User: What surface does this antibody Fv cover on its target, a PH domain-containing protein?

Target: MSVRPGTERKVPEEQKMDLLERLGALHHALQLGATVEDTQAWMQALVAIRREVEADPASDRYDRETVDVMERKIAELVSEIVAGKAEPDFKPARTWVAALGAAVHRRRSAAAGNGGESGTKLN

Starting Fv: VH: EVQLVQSGAEVKKPGASVKVSCKASGYTFTSYSMHWVRQAPGQGLEWIGYINPKNGGTTYRRKFQGRVTMTADTSTSTVYMELSSLRSEDTAVYYCARDNYELGPLGVFDYWGQGTLVTVSS VL: DVQVTQSPSSLSASVGDRVTITCRSSQSLSYNFDVNFLSWYLHKPGKAPQLLIYEADDRASGVPDRFSGSGSGTDFTLTISSLQPEDFATYYCQQNFGLPPTFGQGTKVEIK

In silico complex, binder last:
């Protein structure tokens, strides 16, 4: 049960990997030799990733659009693997996982006070 | 064959607005975002913003926020960029550019329009 | 915003020469991944810009083999192995690490 403030209780052992760590692990897993069995872990990772992006108040429209594309590219890859394609194309999925990682990293760097005066605003 | 065809050159006075069109053909219009990039005389390329024609969502570079509006008409496969409160430094060639997400994340521009010269002078 | 800076600003070369243009980013374009978010474009006055290279080293469709890209992190290079008369143009690097995408200031390649 959560307690606030000054006596705030820590979240139990269910602490999750940091979002960048999740993205790194997913990127690493998206390689030739992956099997139908591996795809369930990817789909679980996607759910966690979307939840974390949507829960982060610093996330912007670019982050959300990047998640949308990443999910679609992984779904397309999963379809190829399930259909038994001899050489599934991992590159689009790997690229978009890396793109989300870059977006998260850039956003955290700007939040650390290093950001320039120029930038992008969402409508 | 992918083509992006832009409207013709415009001459405007300071304080006016300009609306440039970009008609797309040869691909599924709503599957790709469209960006606008400009080049002032003697200068490099400057990104303005983009529109996702599937849902009409836009993102603009900070310096243009409040002066630029992008819209898309899916029935004609055309995007529009309107820039208001024009100044002499807005004189530039304006390009639309298709974002090909199959080649990489947001911002890989595989096809560009021919450019539209907008001249802002007294 | 991520900034990219090109060197040189201009150069003159003869047909057949090897030309090298560099692009440096204010921060890594690859952070902990093997993908580099950098593209190269060719631009001639009065024409649409043309994509040459994406992801630092992948040639776009229809781009001749004499164009190659290399580099990672913060330092990137476009090489033209044997300059042709049609290659005189201004070349731009452009990062897409995130928004906004930004372009280098350009490198004008002139044929003697």
């Amino acid at each position: 049960m959560s307690v606030r403030p000054g006596t705030e209780r820590k979240v139990p052992e269910e602490q999750k990997m940091d979002l960048l760590e999740r993205l790194g692990a997913l990127h690493h897993a998206l390689q030739l030799g992956a099997t139908v069995e591996d795809t369930q872990a990817w789909m679980q990772a996607l759910v966690a990733i979307r939840r974390e992006v949507e829960a982060d108040p610093a996330s912007d429209r670019y982050d959300r659009e990047t998640v949308d594309v990443m999910e679609r590219k992984i779904a397309e890859l999963v379809s190829e693997i399930v259909a038994g394609k001899a050489e599934p194309d991992f590159k689009p999925a790997r690229t978009w996982v890396a793109a989300l990682g870059a977006a998260v990293h850039r956003r955290r760097s700007a939040a650390a006070g290093n950001g320039g005066e120029s930038g992008t605003k969402l409508n | 064959e992918v083509q992006l065809v832009q409207s013709g050159a415009e001459v405007k006075k300071p304080g006016a607005s300009v609306k440039v069109s970009c008609k797309a053909s040869g691909y599924t219009f709503t599957s790709y975002s469209m960006h606008w990039v400009r080049q002032a005389p003697g200068q490099g390329l400057e990104w303005i913003g983009y529109i996702n024609p599937k849902n009409g969502g836009t993102t603009y570079r900070r310096k243009f926020q409040g002066r630029v509006t992008m819209t898309a008409d899916t029935s004609t496969s055309t995007v529009y960029m309107e820039l208001s409160s024009l100044r002499s430094e807005d004189t530039a060639v304006y390009y639309c550019a298709r974002d090909n997400y199959e080649l990489g994340p947001l911002g890989v521009f595989d096809y560009w329009g021919q450019g539209t010269l907008v001249t802002v002078s007294s | 915003d991520v900034q990219v800076t090109q060197s040189p600003s201009s150069l003159s070369a003869s047909v057949g020469d090897r030309v090298t243009i560099t692009c440096r980013s204010s921060q890594s374009l690859s952070y902990n991944f093997d993908v580099n978010f950098l593209s190269w474009y060719l631009h001639k006055p009065g024409k649409a810009p043309q994509l040459l290279i994406y992801e630092a080293d992948d040639r776009a469709s229809g781009v001749p083999d004499r164009f190659s890209g290399s580099g990672s992190g913060t330092d990137f290079t476009l090489t033209i192995s044997s300059l042709q008369p049609e290659d005189f143009a201004t070349y731009y690097c452009q990062q897409n690490f995130g928004l906004p995408p930004t372009f280098g200031q350009g490198t004008k390649v002139e044929i003697k």

Reply: It covers a helical surface where alanines and aromatic side chains lie among charged residues. The structures and binding changes here all come from computation, with nothing measured at the bench. HC and LC mark the binder's heavy and light chains, residues without those labels are the target's, and numbering runs sequentially along each chain. Each variant is compared with the template, the best design so far.

User: LC Leu99, in CDR-L3, rests against Tyr62 and makes a backbone hydrogen bond to Arg106. Does LC Leu99Thr make a better or a worse binder?

Reply: Neither; predicted binding stays comparable, and the template is unchanged. Threonine keeps both interactions, while LC Val35 gains contact with Thr95 and HC Tyr101 loses its packing against Arg72 and Lys73. A smaller side chain seems sufficient here.

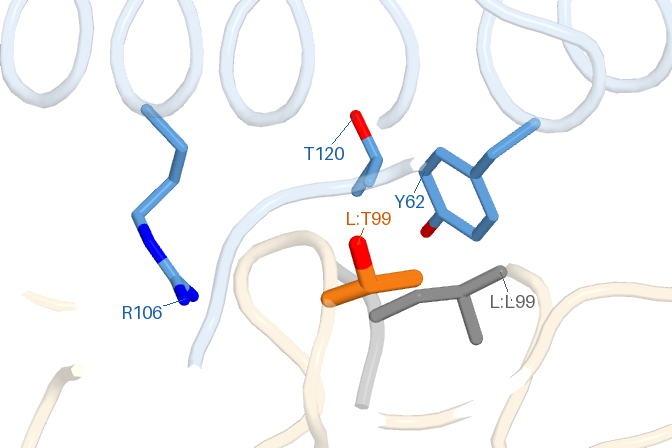
LC Leu99Thr with Tyr62, Arg106 and Thr120, showing the old side chain in gray, the new in orange and target residues in blue. Here and below, any dashes link polar atoms that lie close in one sampled model; only those that persist from model to model count as bonds in the text.

User: HC Leu106 touches Tyr62, LC Tyr31 lies against Leu20 and His105, and LC Gly98 grazes Tyr62 and Arg106. Is the variant with HC Leu106Ile, LC Tyr31Phe and LC Gly98Tyr a poorer binder?

Reply: Yes, it is predicted to be far poorer and is dropped. No reliable pose emerges. A ring in place of glycine may crowd CDR-L3, but that cannot be separated from the lost hydroxyl or the altered branching.

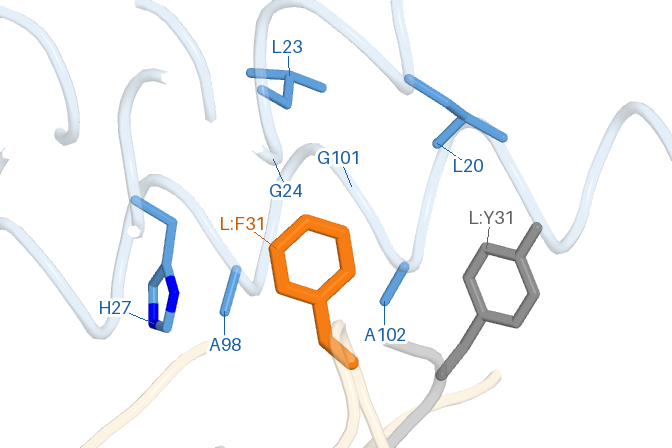
LC Tyr31Phe with target residues including Leu20, Leu23, His27 and Ala102.

User: LC Tyr31 meets Leu20 and His105, while LC Asp34 and LC Asp58 form salt bridges with Arg94 and Lys91, respectively. True or false: combining LC Tyr31Val, LC Asp34Phe and LC Asp58Glu changes binding very little.

Reply: False; predicted binding deteriorates, so the template stays. The pose is too uncertain to describe. Removing an aromatic contact and an acidic partner for Arg94 could both matter, though no replacement is isolated.

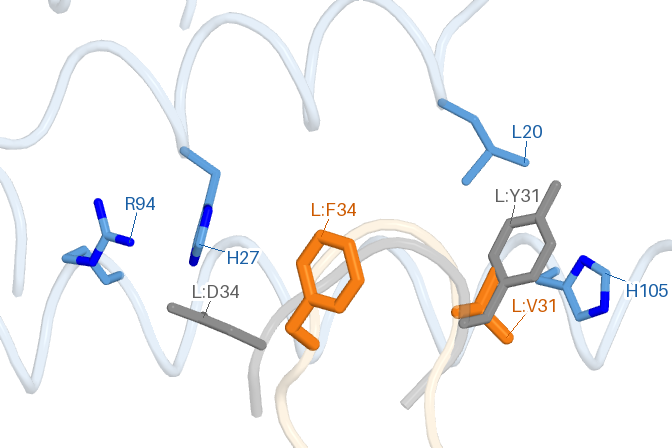
LC Tyr31Val and LC Asp34Phe with Leu20, His27, Arg94 and His105.

User: HC Asn55, in CDR-H2, has no consistent contact with the target. What is the net effect of HC Asn55Trp?

Reply: A net loss in predicted binding, so it is not kept. Tryptophan finds no lasting partner either, and the contacts leave the loss unexplained.

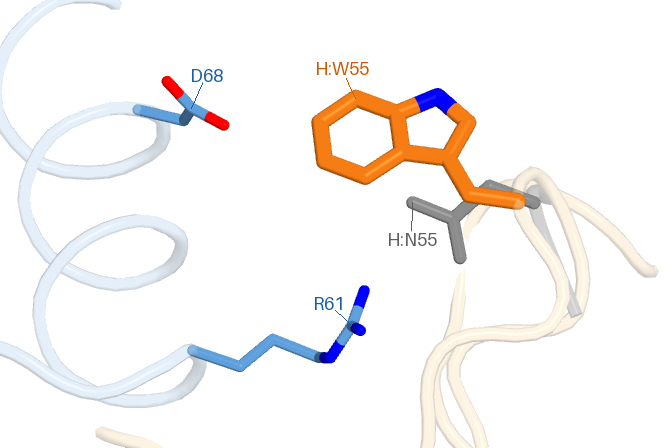
HC Asn55Trp with Arg61 and Asp68.

User: Nearby, HC Gly57 just brushes Arg61. Could you assess whether HC Gly57Asn helps or hurts?

Reply: Neither; modelled binding is comparable, and glycine stays. Asparagine lies against Arg61 and hydrogen bonds to it. Meanwhile, HC Tyr101 loses packing against Arg72 and Lys73, and HC Glu102 approaches the like-charged Glu76, which may offset the new bond.

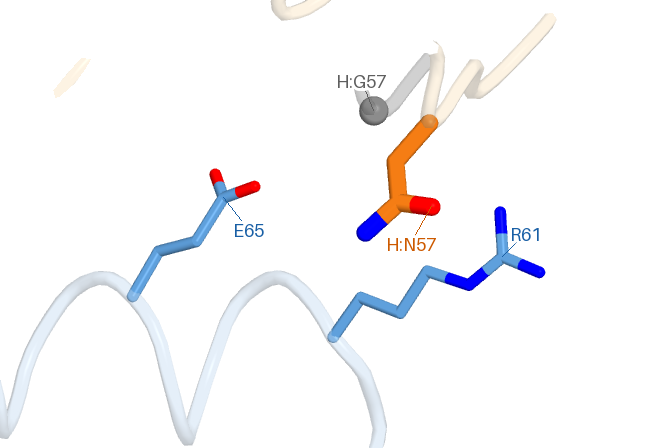
HC Gly57Asn with Arg61 and Glu65.

User: LC Phe97, in CDR-L3, sits against Ala102 and Arg106. Is the LC Phe97Asp variant a poorer binder than the template?

Reply: No, it is predicted to bind better and becomes the template. Aspartate stays against Arg106, adding a salt bridge and a backbone hydrogen bond. A polar partner probably suits this arginine better than a phenyl ring does. Elsewhere, HC Tyr101 reaches Val69 and LC Tyr31 reaches Ala102, although LC Asp34 loses its bridge to Arg94.

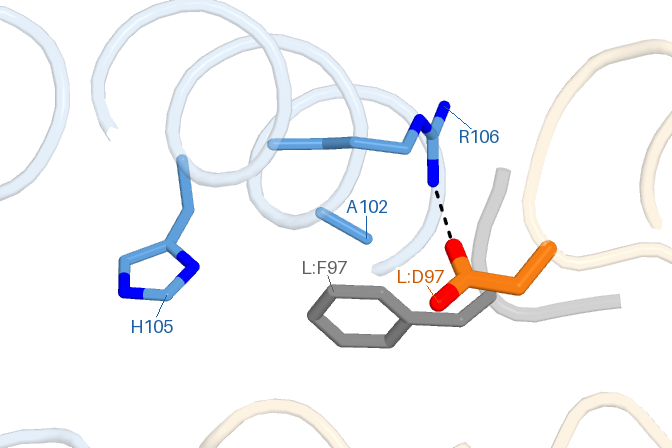
LC Phe97Asp with Ala102, His105 and Arg106.

User: LC Phe33, in CDR-L1, covers Gly24, His27 and Ala98. True or false: LC Phe33Leu makes little difference to binding.

Reply: True, as predicted, and the template keeps phenylalanine. Leucine still touches His27 and Ala98 and adds a backbone hydrogen bond to His27, while LC Glu55 loses its hydrogen bond to Thr95. This patch apparently accepts a hydrophobic side chain without a ring.

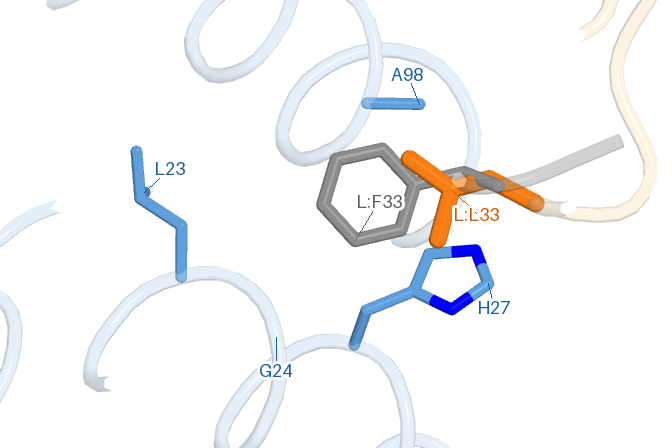
LC Phe33Leu with Leu23, Gly24, His27 and Ala98.

User: Its neighbor LC Asn32 has no regular partner on the target. What is the net effect of LC Asn32Leu?

Reply: No net effect is predicted, so it is not carried forward. Leucine reaches Leu20, but LC Tyr31 loses contact with Gly101 and Ala102. One hydrophobic contact may simply be traded for others.

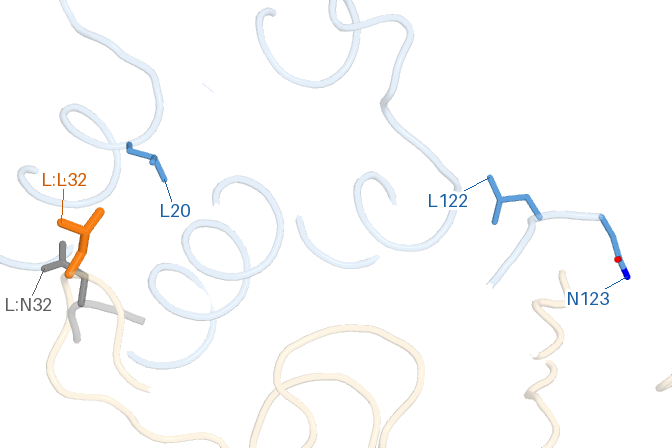
LC Asn32Leu with Leu20, Leu122 and Asn123.

User: HC Gly104, in CDR-H3, skims Thr95 and Trp96. Does HC Gly104Gln give a better or a worse binder?

Reply: A far worse binder is predicted, with no dependable placement on the target, and glycine stays. The loop may pass too close to the helix to fit a side chain, or may need a backbone conformation that glycine adopts most easily.

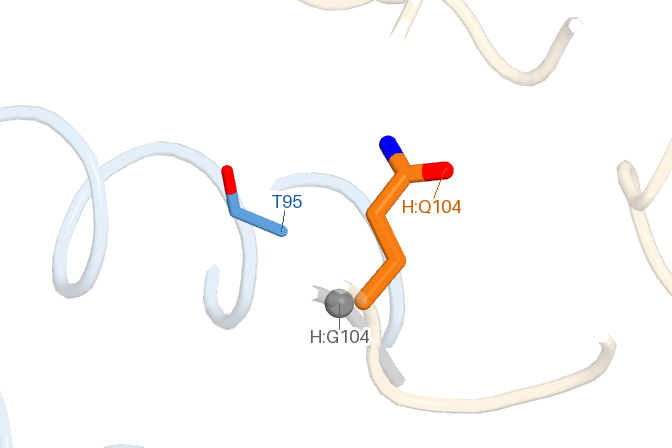
HC Gly104Gln with Thr95.

User: HC Tyr101 contacts Val69 and Trp96, with a backbone hydrogen bond to the latter. LC Asn32 has no steady partner, and LC Gly98 lightly touches Tyr62 and Arg106. Do HC Tyr101Trp, LC Asn32Gln and LC Gly98Val together make a poorer binder?

Reply: Yes, a much poorer one by prediction, so the template stands. There is no trustworthy pose to inspect. The larger ring could fit badly, or the branched valine could strain CDR-L3, but neither can be singled out.

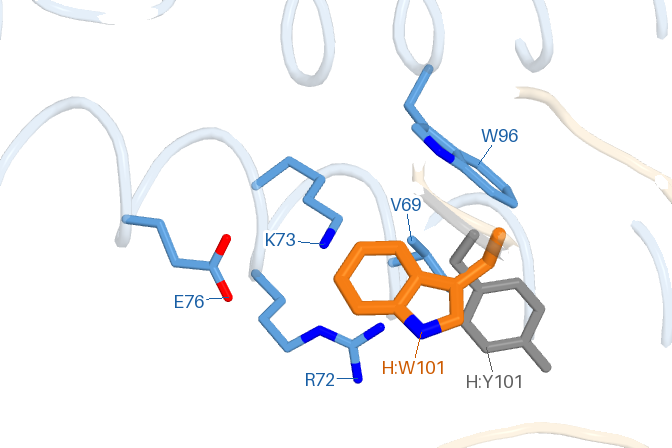
HC Tyr101Trp, laid onto the template's pose, with Val69, Arg72, Lys73, Glu76 and Trp96.

User: LC Phe37 lies over Ala98 and Ala99. LC Asn96 grazes Tyr62, as does LC Gly98, which also brushes Arg106. True or false: LC Phe37Ile, LC Asn96Tyr and LC Gly98Met together change binding very little.

Reply: False; computed binding deteriorates sharply, the pose is uncertain, and the variant is discarded. Added bulk in CDR-L3 or loss of the ring over the alanines could be responsible. All three variants replacing LC Gly98 fare far worse, which suggests keeping glycine, although each carries other replacements.

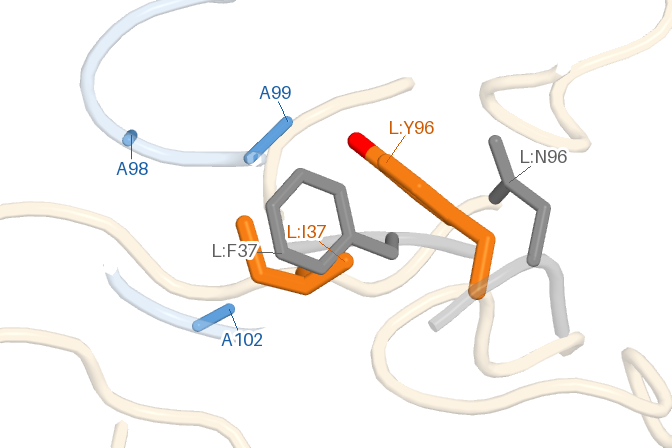
LC Phe37Ile and LC Asn96Tyr with Ala98, Ala99 and Ala102.

User: HC Asn55 still has no stable target contact. What is the net effect of HC Asn55Asp?

Reply: A large net gain in predicted binding, making this the template. Aspartate forms a salt bridge with Arg61, and the pose shifts. HC Asn52 now hydrogen bonds to Glu65, HC Pro105 meets Thr95 and LC Tyr31 meets Ala98, while LC Phe33 leaves Gly24, His27 and Ala98. Since aspartate is about the size of asparagine, the likely cause is its negative charge, which tryptophan also lacks.

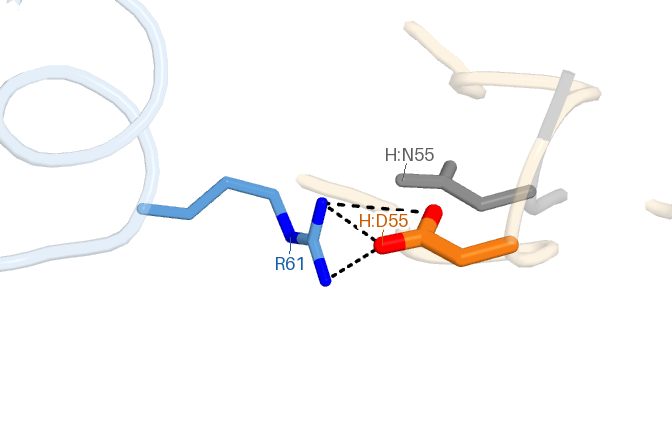
HC Asn55Asp with Arg61.

User: LC Asn96 makes only glancing contact with Tyr62. Could you assess whether LC Asn96Ser gives a better or a worse binder?

Reply: A far worse one in the prediction, so asparagine stays. Serine grazes Tyr62 too, but the pose shifts: LC Phe33 settles against Leu23, Gly24 and His27, while HC Pro105 leaves Thr95 and LC Tyr31 leaves Ala98 and Gly101. Asparagine may support the shape of the binding loops, since its own target contact explains little.

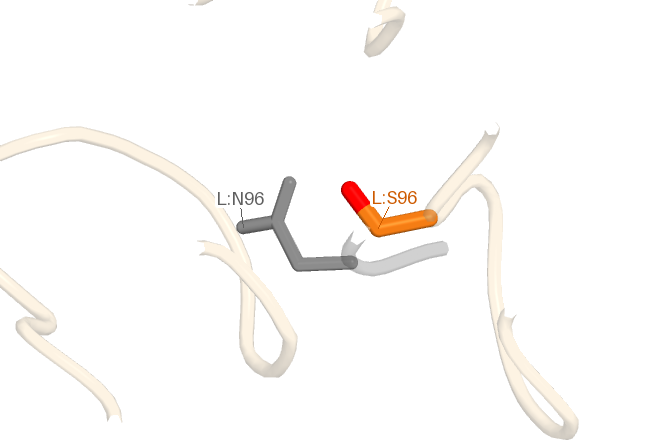
LC Asn96Ser, with no target residue close enough to be drawn.

User: HC Leu103, in CDR-H3, does not consistently touch the target. Is the HC Leu103Ile variant a poorer binder?

Reply: Yes, it is expected to bind more weakly and is set aside. Isoleucine makes no steady contact either, so the interface offers no explanation. Branching nearer the backbone might disturb the loop.

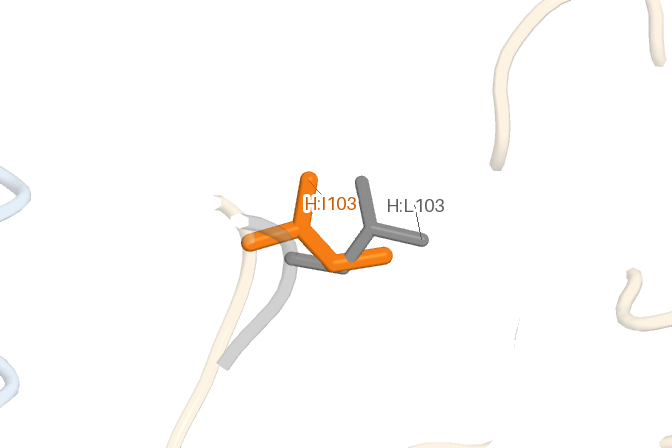
HC Leu103Ile, with no target residue near enough to show.

User: LC Asp97 holds Arg106 through a salt bridge and a backbone hydrogen bond. HC Asp110 in CDR-H3 and LC Pro101 in CDR-L3 lack lasting target contacts. True or false: HC Asp110Ala, LC Asp97Asn and LC Pro101Val together hardly change binding.

Reply: False; predicted binding improves, and all three enter the template. LC Asn97 rests against Arg106 and hydrogen bonds to it, so a charge there seems dispensable in this combination. The other two still make no steady target contact. Elsewhere, HC Tyr32 gains a hydrogen bond to Arg72, HC Ser31 gains a backbone hydrogen bond to it, and HC Asn52 packs against Glu65. The loops may have settled differently, but no single replacement can take the credit.

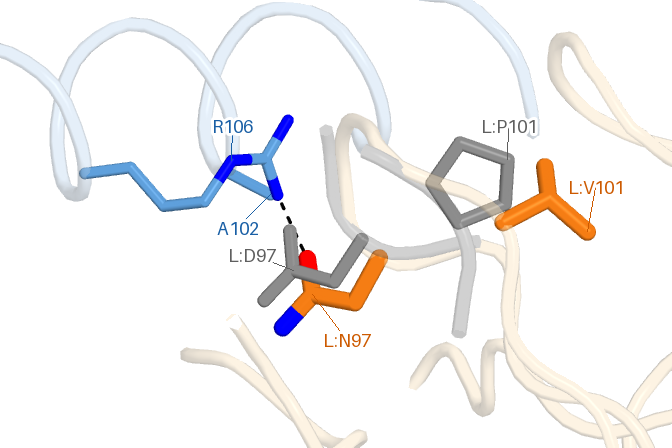
LC Asp97Asn and LC Pro101Val with Ala102 and Arg106.

User: HC Asp55 pairs with Arg61, close to the like-charged Glu65. HC Tyr101 contacts Val69 and Trp96, and LC Glu55, in CDR-L2, now only brushes Thr95. What is the net effect of HC Asp55Ser, HC Tyr101Asp and LC Glu55Arg?

Reply: A net loss in modelled binding, so none is kept. In a shifted pose, HC Asp101 retains the tyrosine's contacts and adds salt bridges to Arg72 and Lys73. However, HC Ser55 loses Arg61, and LC Arg55, though hydrogen bonded to Thr95, puts a positive charge beside Lys91. The bonds from HC Ser31 and HC Tyr32 to Arg72 also disappear. Together these costs plausibly outweigh the new bridges.

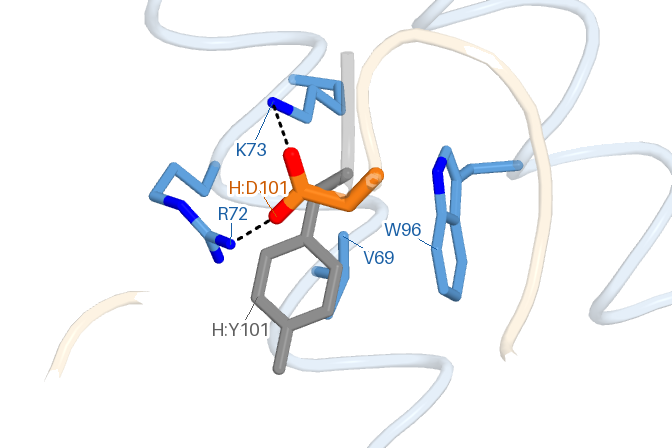
HC Tyr101Asp with Val69, Arg72, Lys73 and Trp96.

User: HC Gly57 still only skims Arg61. Does HC Gly57Tyr make a better or a worse binder?

Reply: Neither; predicted binding stays comparable, and the template is retained. Tyrosine lies against Arg61, HC Asn52 loses its packing against Glu65, and HC Asp55 is no longer close to that acid. As with asparagine here, extra contact with Arg61 seems to add little.

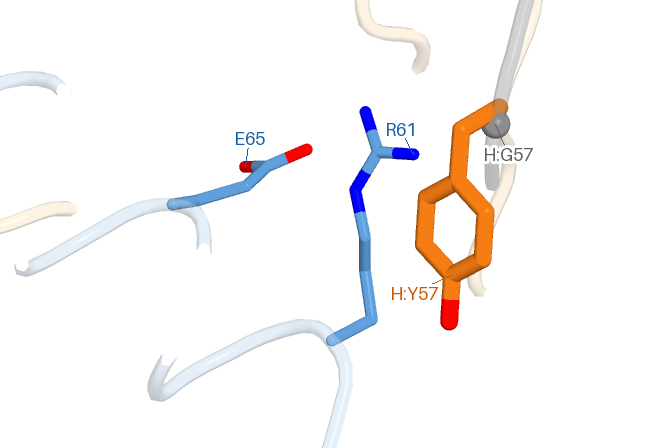
HC Gly57Tyr with Arg61 and Glu65.

User: Which design is best overall?

Reply: The one carrying HC Asn55Asp, HC Asp110Ala, LC Phe97Asn and LC Pro101Val relative to the start. It is predicted to bind far better than the starting Fv, and its interface is modelled with confidence.

Final Fv: VH: EVQLVQSGAEVKKPGASVKVSCKASGYTFTSYSMHWVRQAPGQGLEWIGYINPKDGGTTYRRKFQGRVTMTADTSTSTVYMELSSLRSEDTAVYYCARDNYELGPLGVFAYWGQGTLVTVSS VL: DVQVTQSPSSLSASVGDRVTITCRSSQSLSYNFDVNFLSWYLHKPGKAPQLLIYEADDRASGVPDRFSGSGSGTDFTLTISSLQPEDFATYYCQQNNGLPVTFGQGTKVEIK

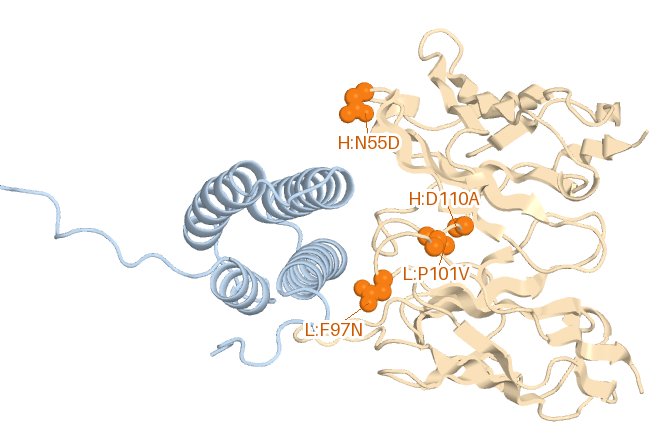
The final complex, with the target pale blue, the binder pale orange and side chains that differ from the start as orange spheres.

User: What does this target want from a binder?

Reply: The predictions favor compact polar partners for its arginines: above all aspartate at HC 55 for Arg61, and aspartate or asparagine at LC 97 for Arg106, the asparagine seen only alongside HC Ala110 and LC Val101. In the final model, HC Ser31 and HC Tyr32 hydrogen bond to Arg72, HC Glu102 pairs with Arg72 and Lys73, and LC Asp58 pairs with Lys91. HC Tyr50 and HC Asn52 hydrogen bond to Glu65.

Aromatic and nonpolar side chains cover the rest. HC Tyr101 sits on Val69 and Trp96, HC Pro105 on Thr95 and Ala99, and HC Leu106 and LC Leu99 on Tyr62, while CDR-L1 covers His27, Ala98, Ala102 and His105. Threonine at LC 99 and leucine at LC 33 are tolerated, and added contacts from HC 57 or LC 32 bring no clear benefit.

The predictions favor keeping HC Gly104, HC Leu103, LC Asn96 and, less certainly, LC Gly98, even though they touch the target little or not at all. They disfavor tryptophan at HC 55 and, on the evidence of combined replacements only, giving up the Arg61 salt bridge or placing a positive charge beside Lys91.